The surface covered by the binder ran from a set of strands near the target's N-terminus, past a short helix, to a patch rich in methionine and other hydrophobic side chains, with lysines at its rim. The target was a biotin/lipoyl attachment domain-containing protein from the Bacteroidota/Chlorobiota group.

Target sequence: MIELKPNQLVIDDTVYETKLTRKFRFRKKYEAPNPKHLNAFIPGVISDIYVKPGQHVKEGDKILILEAMKMKNTVTSEITGKVKEIKVTSGKMVTKNQLLIEFE

Starting binder sequence: QIKKIDPSELEKYEDLSMDELTDIAIRMINKIEDDELMEKFSRAFFQIERQQSEQLMILLLMILEQEYGISDHQ

Structure prediction before any mutation:
């Protein structure tokens, strides 16, 4: 069996599960955040930035590394488009929901 | 091997938003002293966050509490 069930999580080769909650019947409407804004979803430190203003990127392209919780987390583009402005620099600490990159 | 996590603590998380669950998870994972263990939970956390699965985030919190003794207070 190579497929995990929706209520299962693997940590260190151990599969964990619990009863699914009924909360999924309370559907949150997916908000459509500004697709031209890439925000930090956690606080951390920017270590690398792979793009420049004016650069075209495709969905899934590497944009930057956000270091948090002892991991270097690769942040990728959610859109295909052109970088308009980079609001951060390497070495800067950022807060949750801080705007990092603006696209055109 | 599959471990079943006791759902008895589920109610304290069940009404929280994904944003609130995420904040709790970040605080709890940052309390992990073992760097390798922290990395494993961080990896799971980021996968769950990308999926926006409140149910899996709650499972992550309960694993931290029940299997590793890590809690949000202090």

This 74-residue minibinder had a short strand, paired with the target's Val15 and Glu17, followed by four helices. Each mutant carried edits to the working design, meaning the best binder so far. All structures and binding outcomes here were predicted, not measured.

Aspartate in place of Ile2, glutamine in place of Glu39 and valine in place of Ile63 left the predicted hold on the target about as it was. Asp2 gave up the packing against target Val15 and Glu17, while Gln39 gained a hydrogen bond to the backbone of target Lys70, and Val63 still reached target Tyr16. Loss and gain may have cancelled, and the starting binder remained the working design.

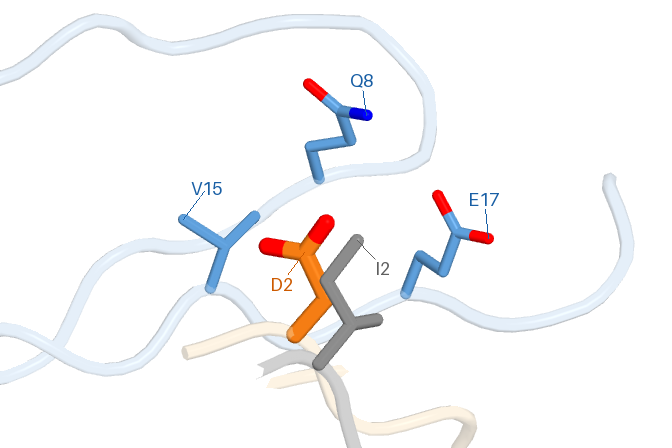
Aspartate (orange) in place of Ile2 (gray), with target Gln8, Val15 and Glu17 in blue. Only one of the repeated predictions is pictured each time, with dashes for its possible hydrogen bonds; some don't hold up in repeat predictions, and the text doesn't count them.

My guess from the modelling was that glutamate in place of both Lys4 and Leu10, with arginine in place of Glu49, left binding unchanged. Glu4 traded packing on target Glu17 for a salt bridge to target Lys19. Position 10 only grazed the target either way, and Arg49 lay against target Phe41 as the glutamate had. None of these edits was kept.

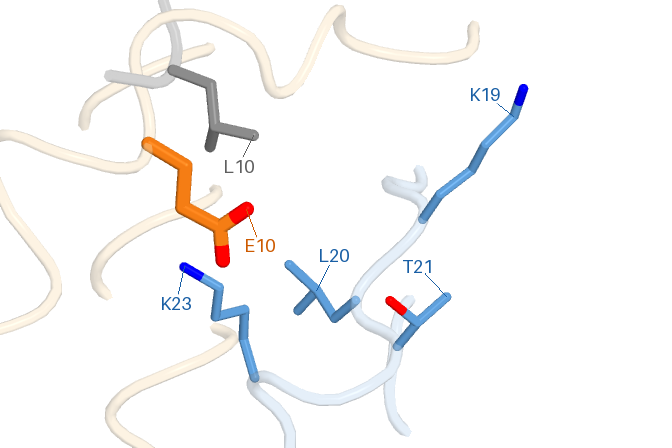
Glutamate in place of Leu10, near target Lys19, Leu20, Thr21 and Lys23.

The mutant with asparagine in place of Pro7 and alanine in place of Glu54 seemed, as modelled, to bind more strongly than the working design. Where proline had merely brushed target Thr18, Asn7 hydrogen-bonded to the backbone of target Lys19. Ala54 lost a salt bridge to target Lys23 and settled against target Arg27, so that charge pair was apparently dispensable. Both edits were carried forward.

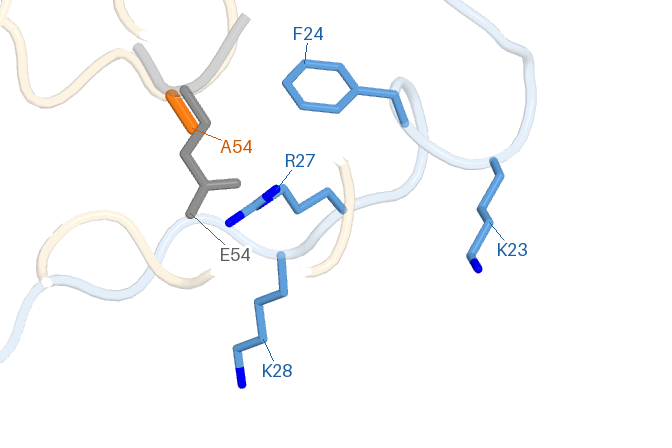
Alanine in place of Glu54, with target Lys23, Phe24, Arg27 and Lys28.

Relative to this new working design, aspartate in place of Asn7 with alanine in place of Met38 was predicted to bind worse, and was dropped. Asn7 had bonded to the backbone of target Lys19, and Met38 had rested on target Met69 and Lys70. The mutant could not be placed reliably on the target, so I could not tell which change mattered.

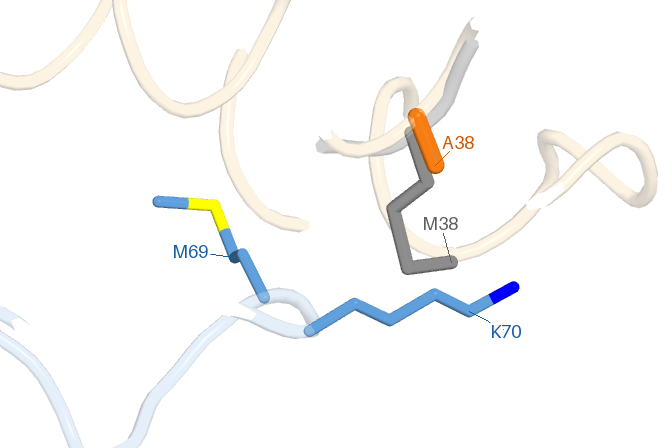
Alanine in place of Met38, beside target Met69 and Lys70.

The binder with aspartate in place of Gln51, methionine in place of Leu56 and isoleucine in place of Leu59 underperformed the working design in the prediction. Gln51 had no steady partner and Leu56 had touched target Asn7, but Leu59 had nestled among target Leu9, Tyr16, Glu17 and Thr18. A side chain branching closer to the backbone might fit that hollow poorly, though there was no dependable structure to check.

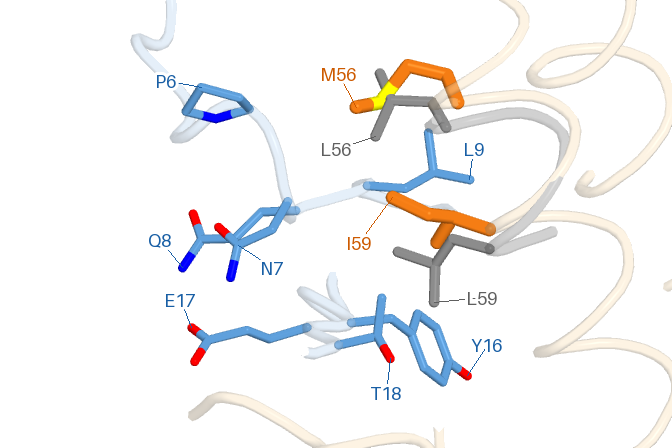
Isoleucine in place of Leu59 and methionine in place of Leu56, with target Asn7, Leu9, Tyr16 and Thr18.

With glutamine in place of Glu14, asparagine in place of Asp35 and methionine in place of Ser42, computed binding diminished. Glu14 had met target Phe24 and Arg27, Asp35 had paired with target Lys70, and Ser42 had bonded to the backbone of target Met69. Removing a charge or crowding the serine's small site could each have hurt, but the mutant's position was uncertain.

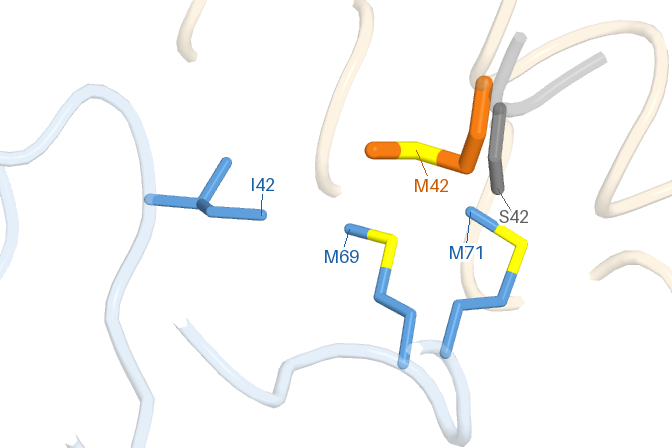
Methionine in place of Ser42, with target Ile42, Met69 and Met71.

Alanine in place of Met38, isoleucine in place of Phe46 and methionine in place of Leu60 left the modelled grip much as before, and were not adopted. Ala38 nearly lost touch with the target, while Met60 stayed on target Leu9. Phe46 had spanned target Ile42, Met69, Met71 and Asn73, whereas Ile46 leaned on target Phe41. Neither Met38 nor the aromatic ring at 46 looked essential.

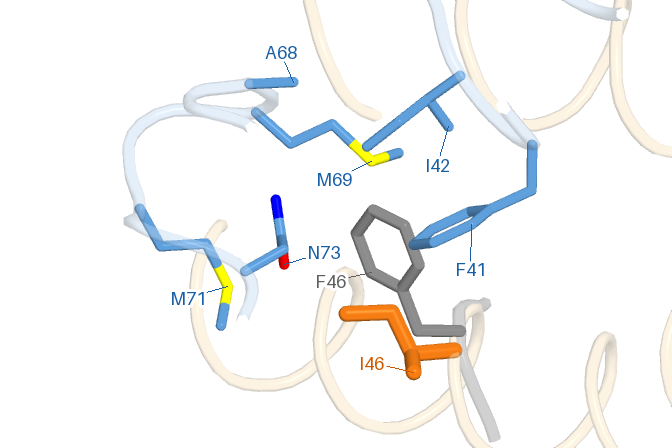
Isoleucine in place of Phe46, among target Phe41, Ile42, Met69, Met71 and Asn73.

My reading of the prediction was that methionine in place of Gln1 and glutamate in place of Gln52 weakened binding. These loop glutamines had only skimmed target Val15 and Glu31, respectively, and the mutant gave no trustworthy complex. The contacts did not explain this result.

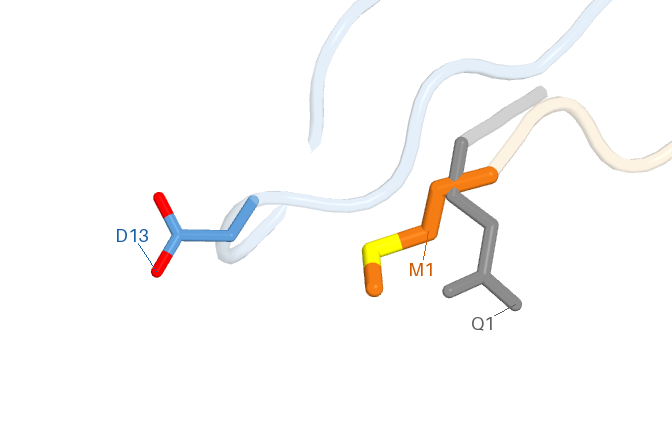
Methionine in place of Gln1, near target Asp13.

The mutant with alanine in place of Ile5 and isoleucine in place of Leu16 appeared in the calculation to bind less strongly than the working design. Ile5 had covered target Tyr16 while its backbone bonded to target Glu17 and Thr18, and the backbone of Leu16 had bonded to target Arg27. Trimming Ile5 perhaps removed support for the strand pairing, although no clear binding geometry emerged.

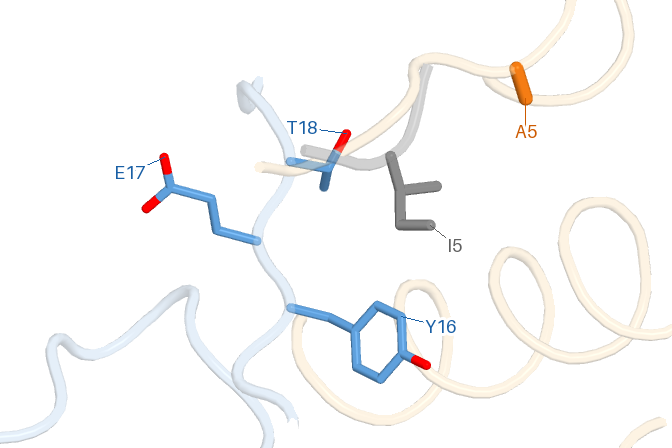
Alanine in place of Ile5, laid onto the working design's pose beside target Tyr16, Glu17 and Thr18.

Compared with the working design, proline in place of Asn7, methionine in place of Leu10 and valine in place of Ile48 were expected to give about the same binding, and were not kept. Pro7 lost the hydrogen bond to target Lys19, while Met10 and Val48 retained the packing on target Thr21 and Leu9, respectively. This hinted that Ala54 had mattered more than Asn7 in the earlier gain, though neither was tested alone.

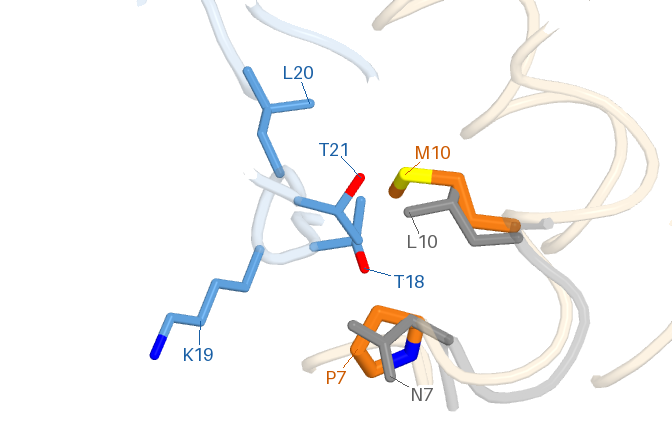
Methionine in place of Leu10 and proline in place of Asn7, along target Thr18 to Thr21.

The binder with tryptophan in place of Asp35 and asparagine in place of Met62 fell short of the working design in predicted binding. Tryptophan could not replace the salt bridge from Asp35 to target Lys70, and asparagine was shorter and more polar than the methionine that had lain on target Thr18. Without a credible complex, either remained a possible cause.

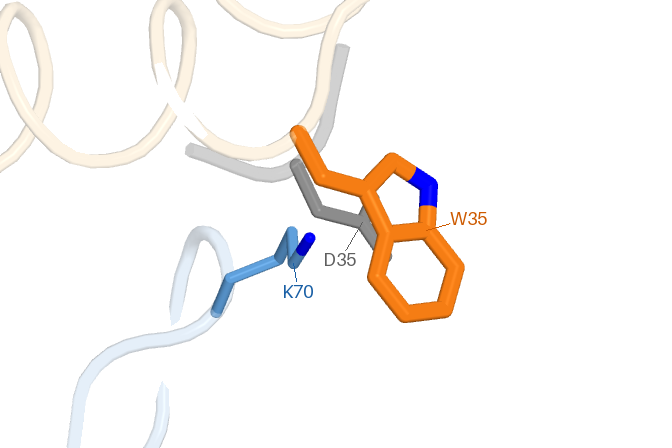
Tryptophan in place of Asp35, beside target Lys70.

With tyrosine in place of Phe46 and glutamine in place of Ile63, modelled binding was reduced. Both edits brought polar groups to largely hydrophobic sites, the first around target Ile42, Met69 and Met71, the second against the ring of target Tyr16. Burying such groups without partners is costly, which may be the reason, but the mutant's placement was unresolved.

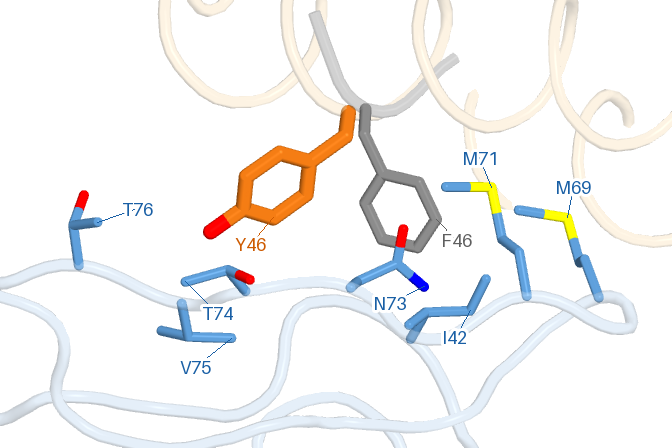
Tyrosine in place of Phe46, with target Ile42, Met69, Met71 and Asn73.

Lysine in place of Tyr13, glutamate in place of Asp23 and aspartate in place of Phe45 left the predicted hold far looser. Tyr13 had made no steady contact, and Glu23 preserved the charge that had paired with target Lys96. I suspected Asp45 most, since it put a carboxylate where a ring had covered target Ile42 and Met69, though no reliable structure supported that suspicion.

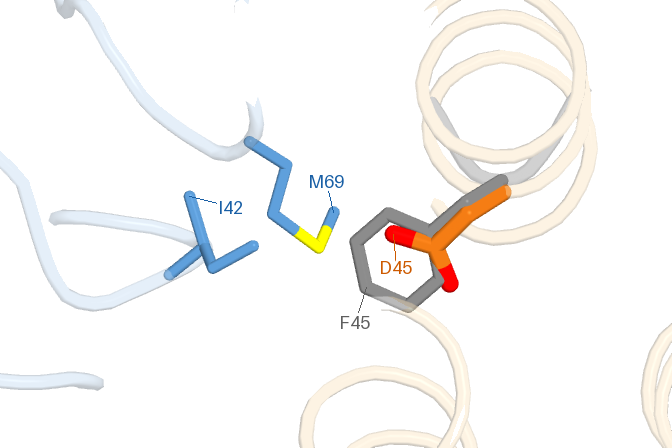
Aspartate in place of Phe45, laid onto the working design's pose beside target Ile42 and Met69.

I judged from the prediction that methionine in place of Leu10, alanine in place of Ile58 and leucine in place of Glu67 strengthened binding. Leu10 had packed only on target Thr21, but Met10 also reached target Thr18, Leu20 and Phe24. Ala58 stayed against that phenylalanine, which binder Tyr13 now touched too, and Leu67 offered target Tyr16 a nonpolar neighbour. Met10 had brought no gain in an earlier mutant, so it may have needed room left by the smaller Ala58. All three edits entered the working design.

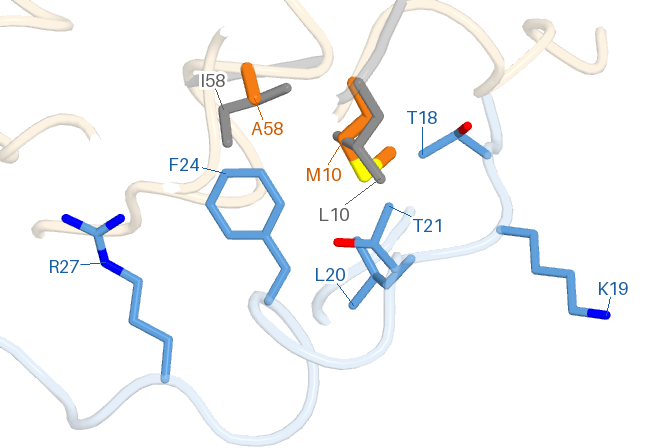
Methionine in place of Leu10 and alanine in place of Ile58, with target Thr18, Leu20, Thr21 and Phe24.

The mutant with tyrosine in place of Asp23, isoleucine in place of Phe46 and valine in place of Glu49 seemed, as computed, to bind far more strongly than the working design. Tyr23 gave up the salt bridge to target Lys96, instead lying against that lysine and target Pro43 and bonding to the lysine's backbone. Ile46 met target Phe41 and Asn73, and Val49 covered target Phe41 and Ile42. The salt bridge from binder Asp35 to target Lys70 also disappeared, so better hydrophobic coverage plausibly outweighed the lost charge pairs. The three edits were carried forward together.

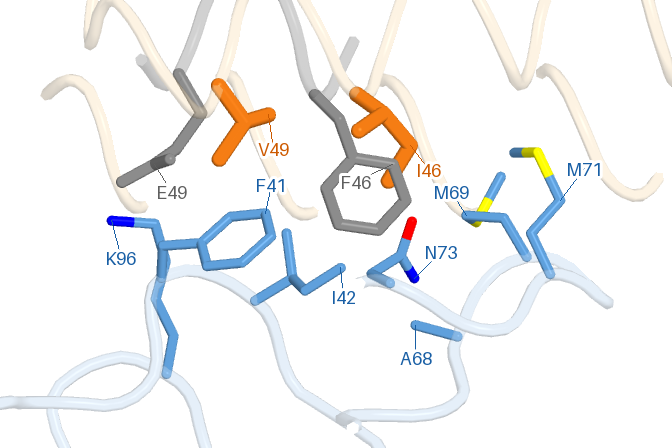
Isoleucine in place of Phe46 and valine in place of Glu49, with target Phe41, Ile42, Met69 and Asn73.

Against that working design, asparagine in place of Arg50 with phenylalanine in place of Ile63 was predicted to bind far worse, and was discarded. Arg50 had stretched along target Phe41 to the backbone of target Thr74, probably beyond an asparagine's reach. Phenylalanine may also have been too bulky beside target Tyr16, where valine had been tolerated. The complex was too uncertain to separate these ideas.

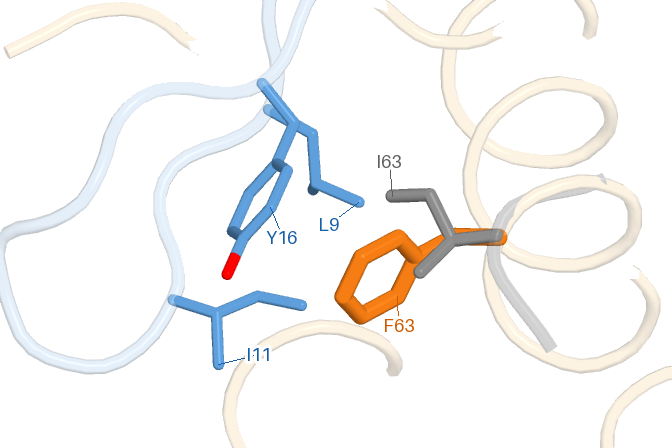
Phenylalanine in place of Ile63, with target Leu9, Ile11 and Tyr16.

The binder with glutamine in place of Ile2, alanine in place of Ile29 and asparagine in place of Arg43 fell far behind the working design in the modelling. Gln2 exchanged packing on target Val15 and Glu17 for a hydrogen bond to the latter. Ala29 and Asn43 no longer reached target Met69 and Met71, respectively. Since an earlier mutant had tolerated aspartate at position 2, uncovering the methionines seemed the likelier cause.

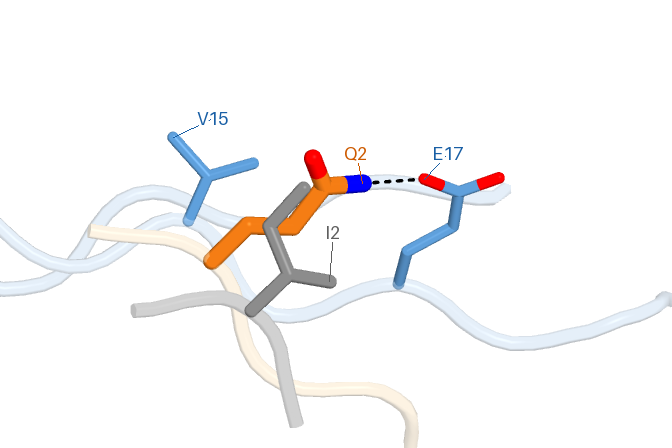
Glutamine in place of Ile2, beside target Val15 and Glu17.

With valine in place of Met10 and tryptophan in place of Leu56, predicted binding diminished sharply. Val10 kept target Phe24 but lost target Thr18, Leu20 and Thr21. Trp56 left target Pro6 for target Leu4 and Leu9 and bonded to the backbone of target Gln8. Elsewhere, binder Tyr13 came off target Phe24 and binder Lys40 lost its salt bridge to target Asp12. The new contacts apparently did not repay these losses.

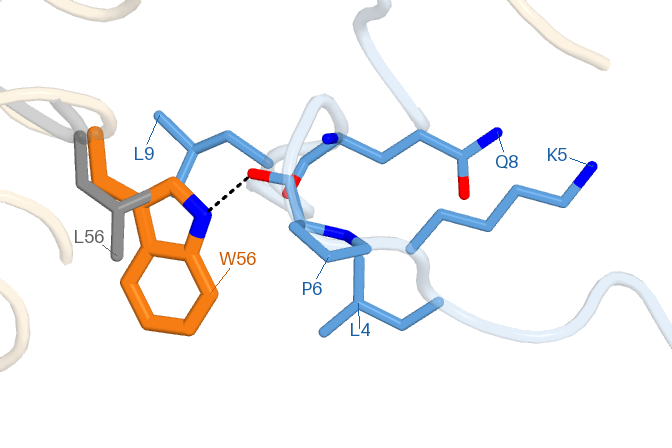
Tryptophan in place of Leu56, with target Leu4, Pro6, Gln8 and Leu9.

Phenylalanine in place of Ile2, tryptophan in place of Tyr23 and lysine in place of Ala54 left the computed hold much looser. Ile2 had sat on target Val15 and Glu17, Tyr23 on target Pro43 and Lys96, and Ala54 on target Arg27. Tryptophan lacks tyrosine's hydroxyl, and lysine would bring a like charge toward the arginine, but with no convincing complex these remained conjectures.

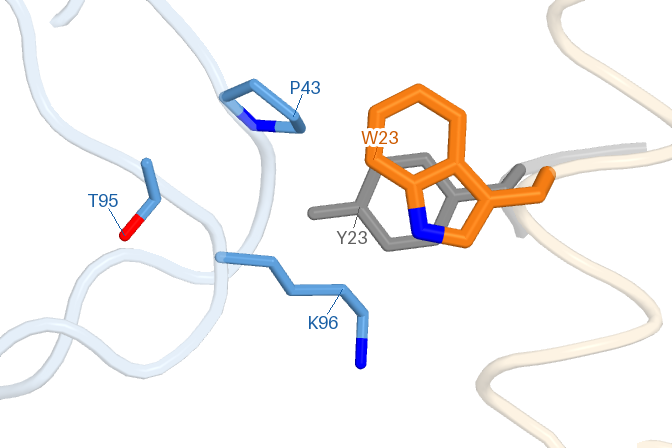
Tryptophan in place of Tyr23, with target Pro43, Thr95 and Lys96.

The best design overall carried Asn7, Met10, Tyr23, Ile46, Val49, Ala54, Ala58 and Leu67. It was predicted to bind far better than the starting binder, and its interface was modelled with confidence.

Final binder sequence: QIKKIDNSEMEKYEDLSMDELTYIAIRMINKIEDDELMEKFSRAFIQIVRQQSAQLMALLLMILEQLYGISDHQ

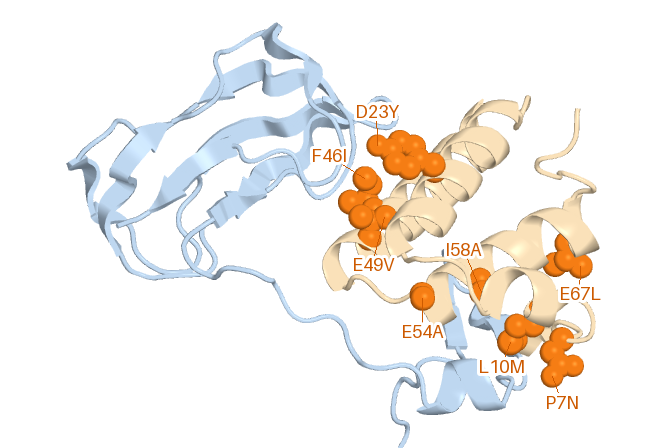
The whole final complex, with the target pale blue, the binder pale orange and the side chains that differ from the start as orange spheres.

For this target, the predictions favored a paired strand together with broad, closely fitted nonpolar packing. The binder's N-terminal backbone ran along target Val15 and Glu17, while its aliphatic Ile5, Ile63 and Leu67 gathered around target Tyr16, and its Ile48, Leu59 and Leu60 covered target Leu9. Around target Phe24 and Arg27, the preferred combination was a long, flexible methionine at 10 with small alanines at 54 and 58.

Over target Phe41, Ile42, Pro43 and Met69, the predictions favored hydrophobic side chains at binder positions 26, 29, 45, 46 and 49, edged by a tyrosine at 23 and an arginine at 50, each able both to pack and to bond to the target's backbone. Some salt bridges to target lysines could be given up along the way.

Because edits always came in groups, the warnings belong to combinations rather than single residues. The predictions went against mutants that put charge at 45, added polarity at 46 and 63, shortened the side chains at 5, 29, 43 or 50, exchanged Met10 for valine, or added bulk at 42, 54, 56 or 63.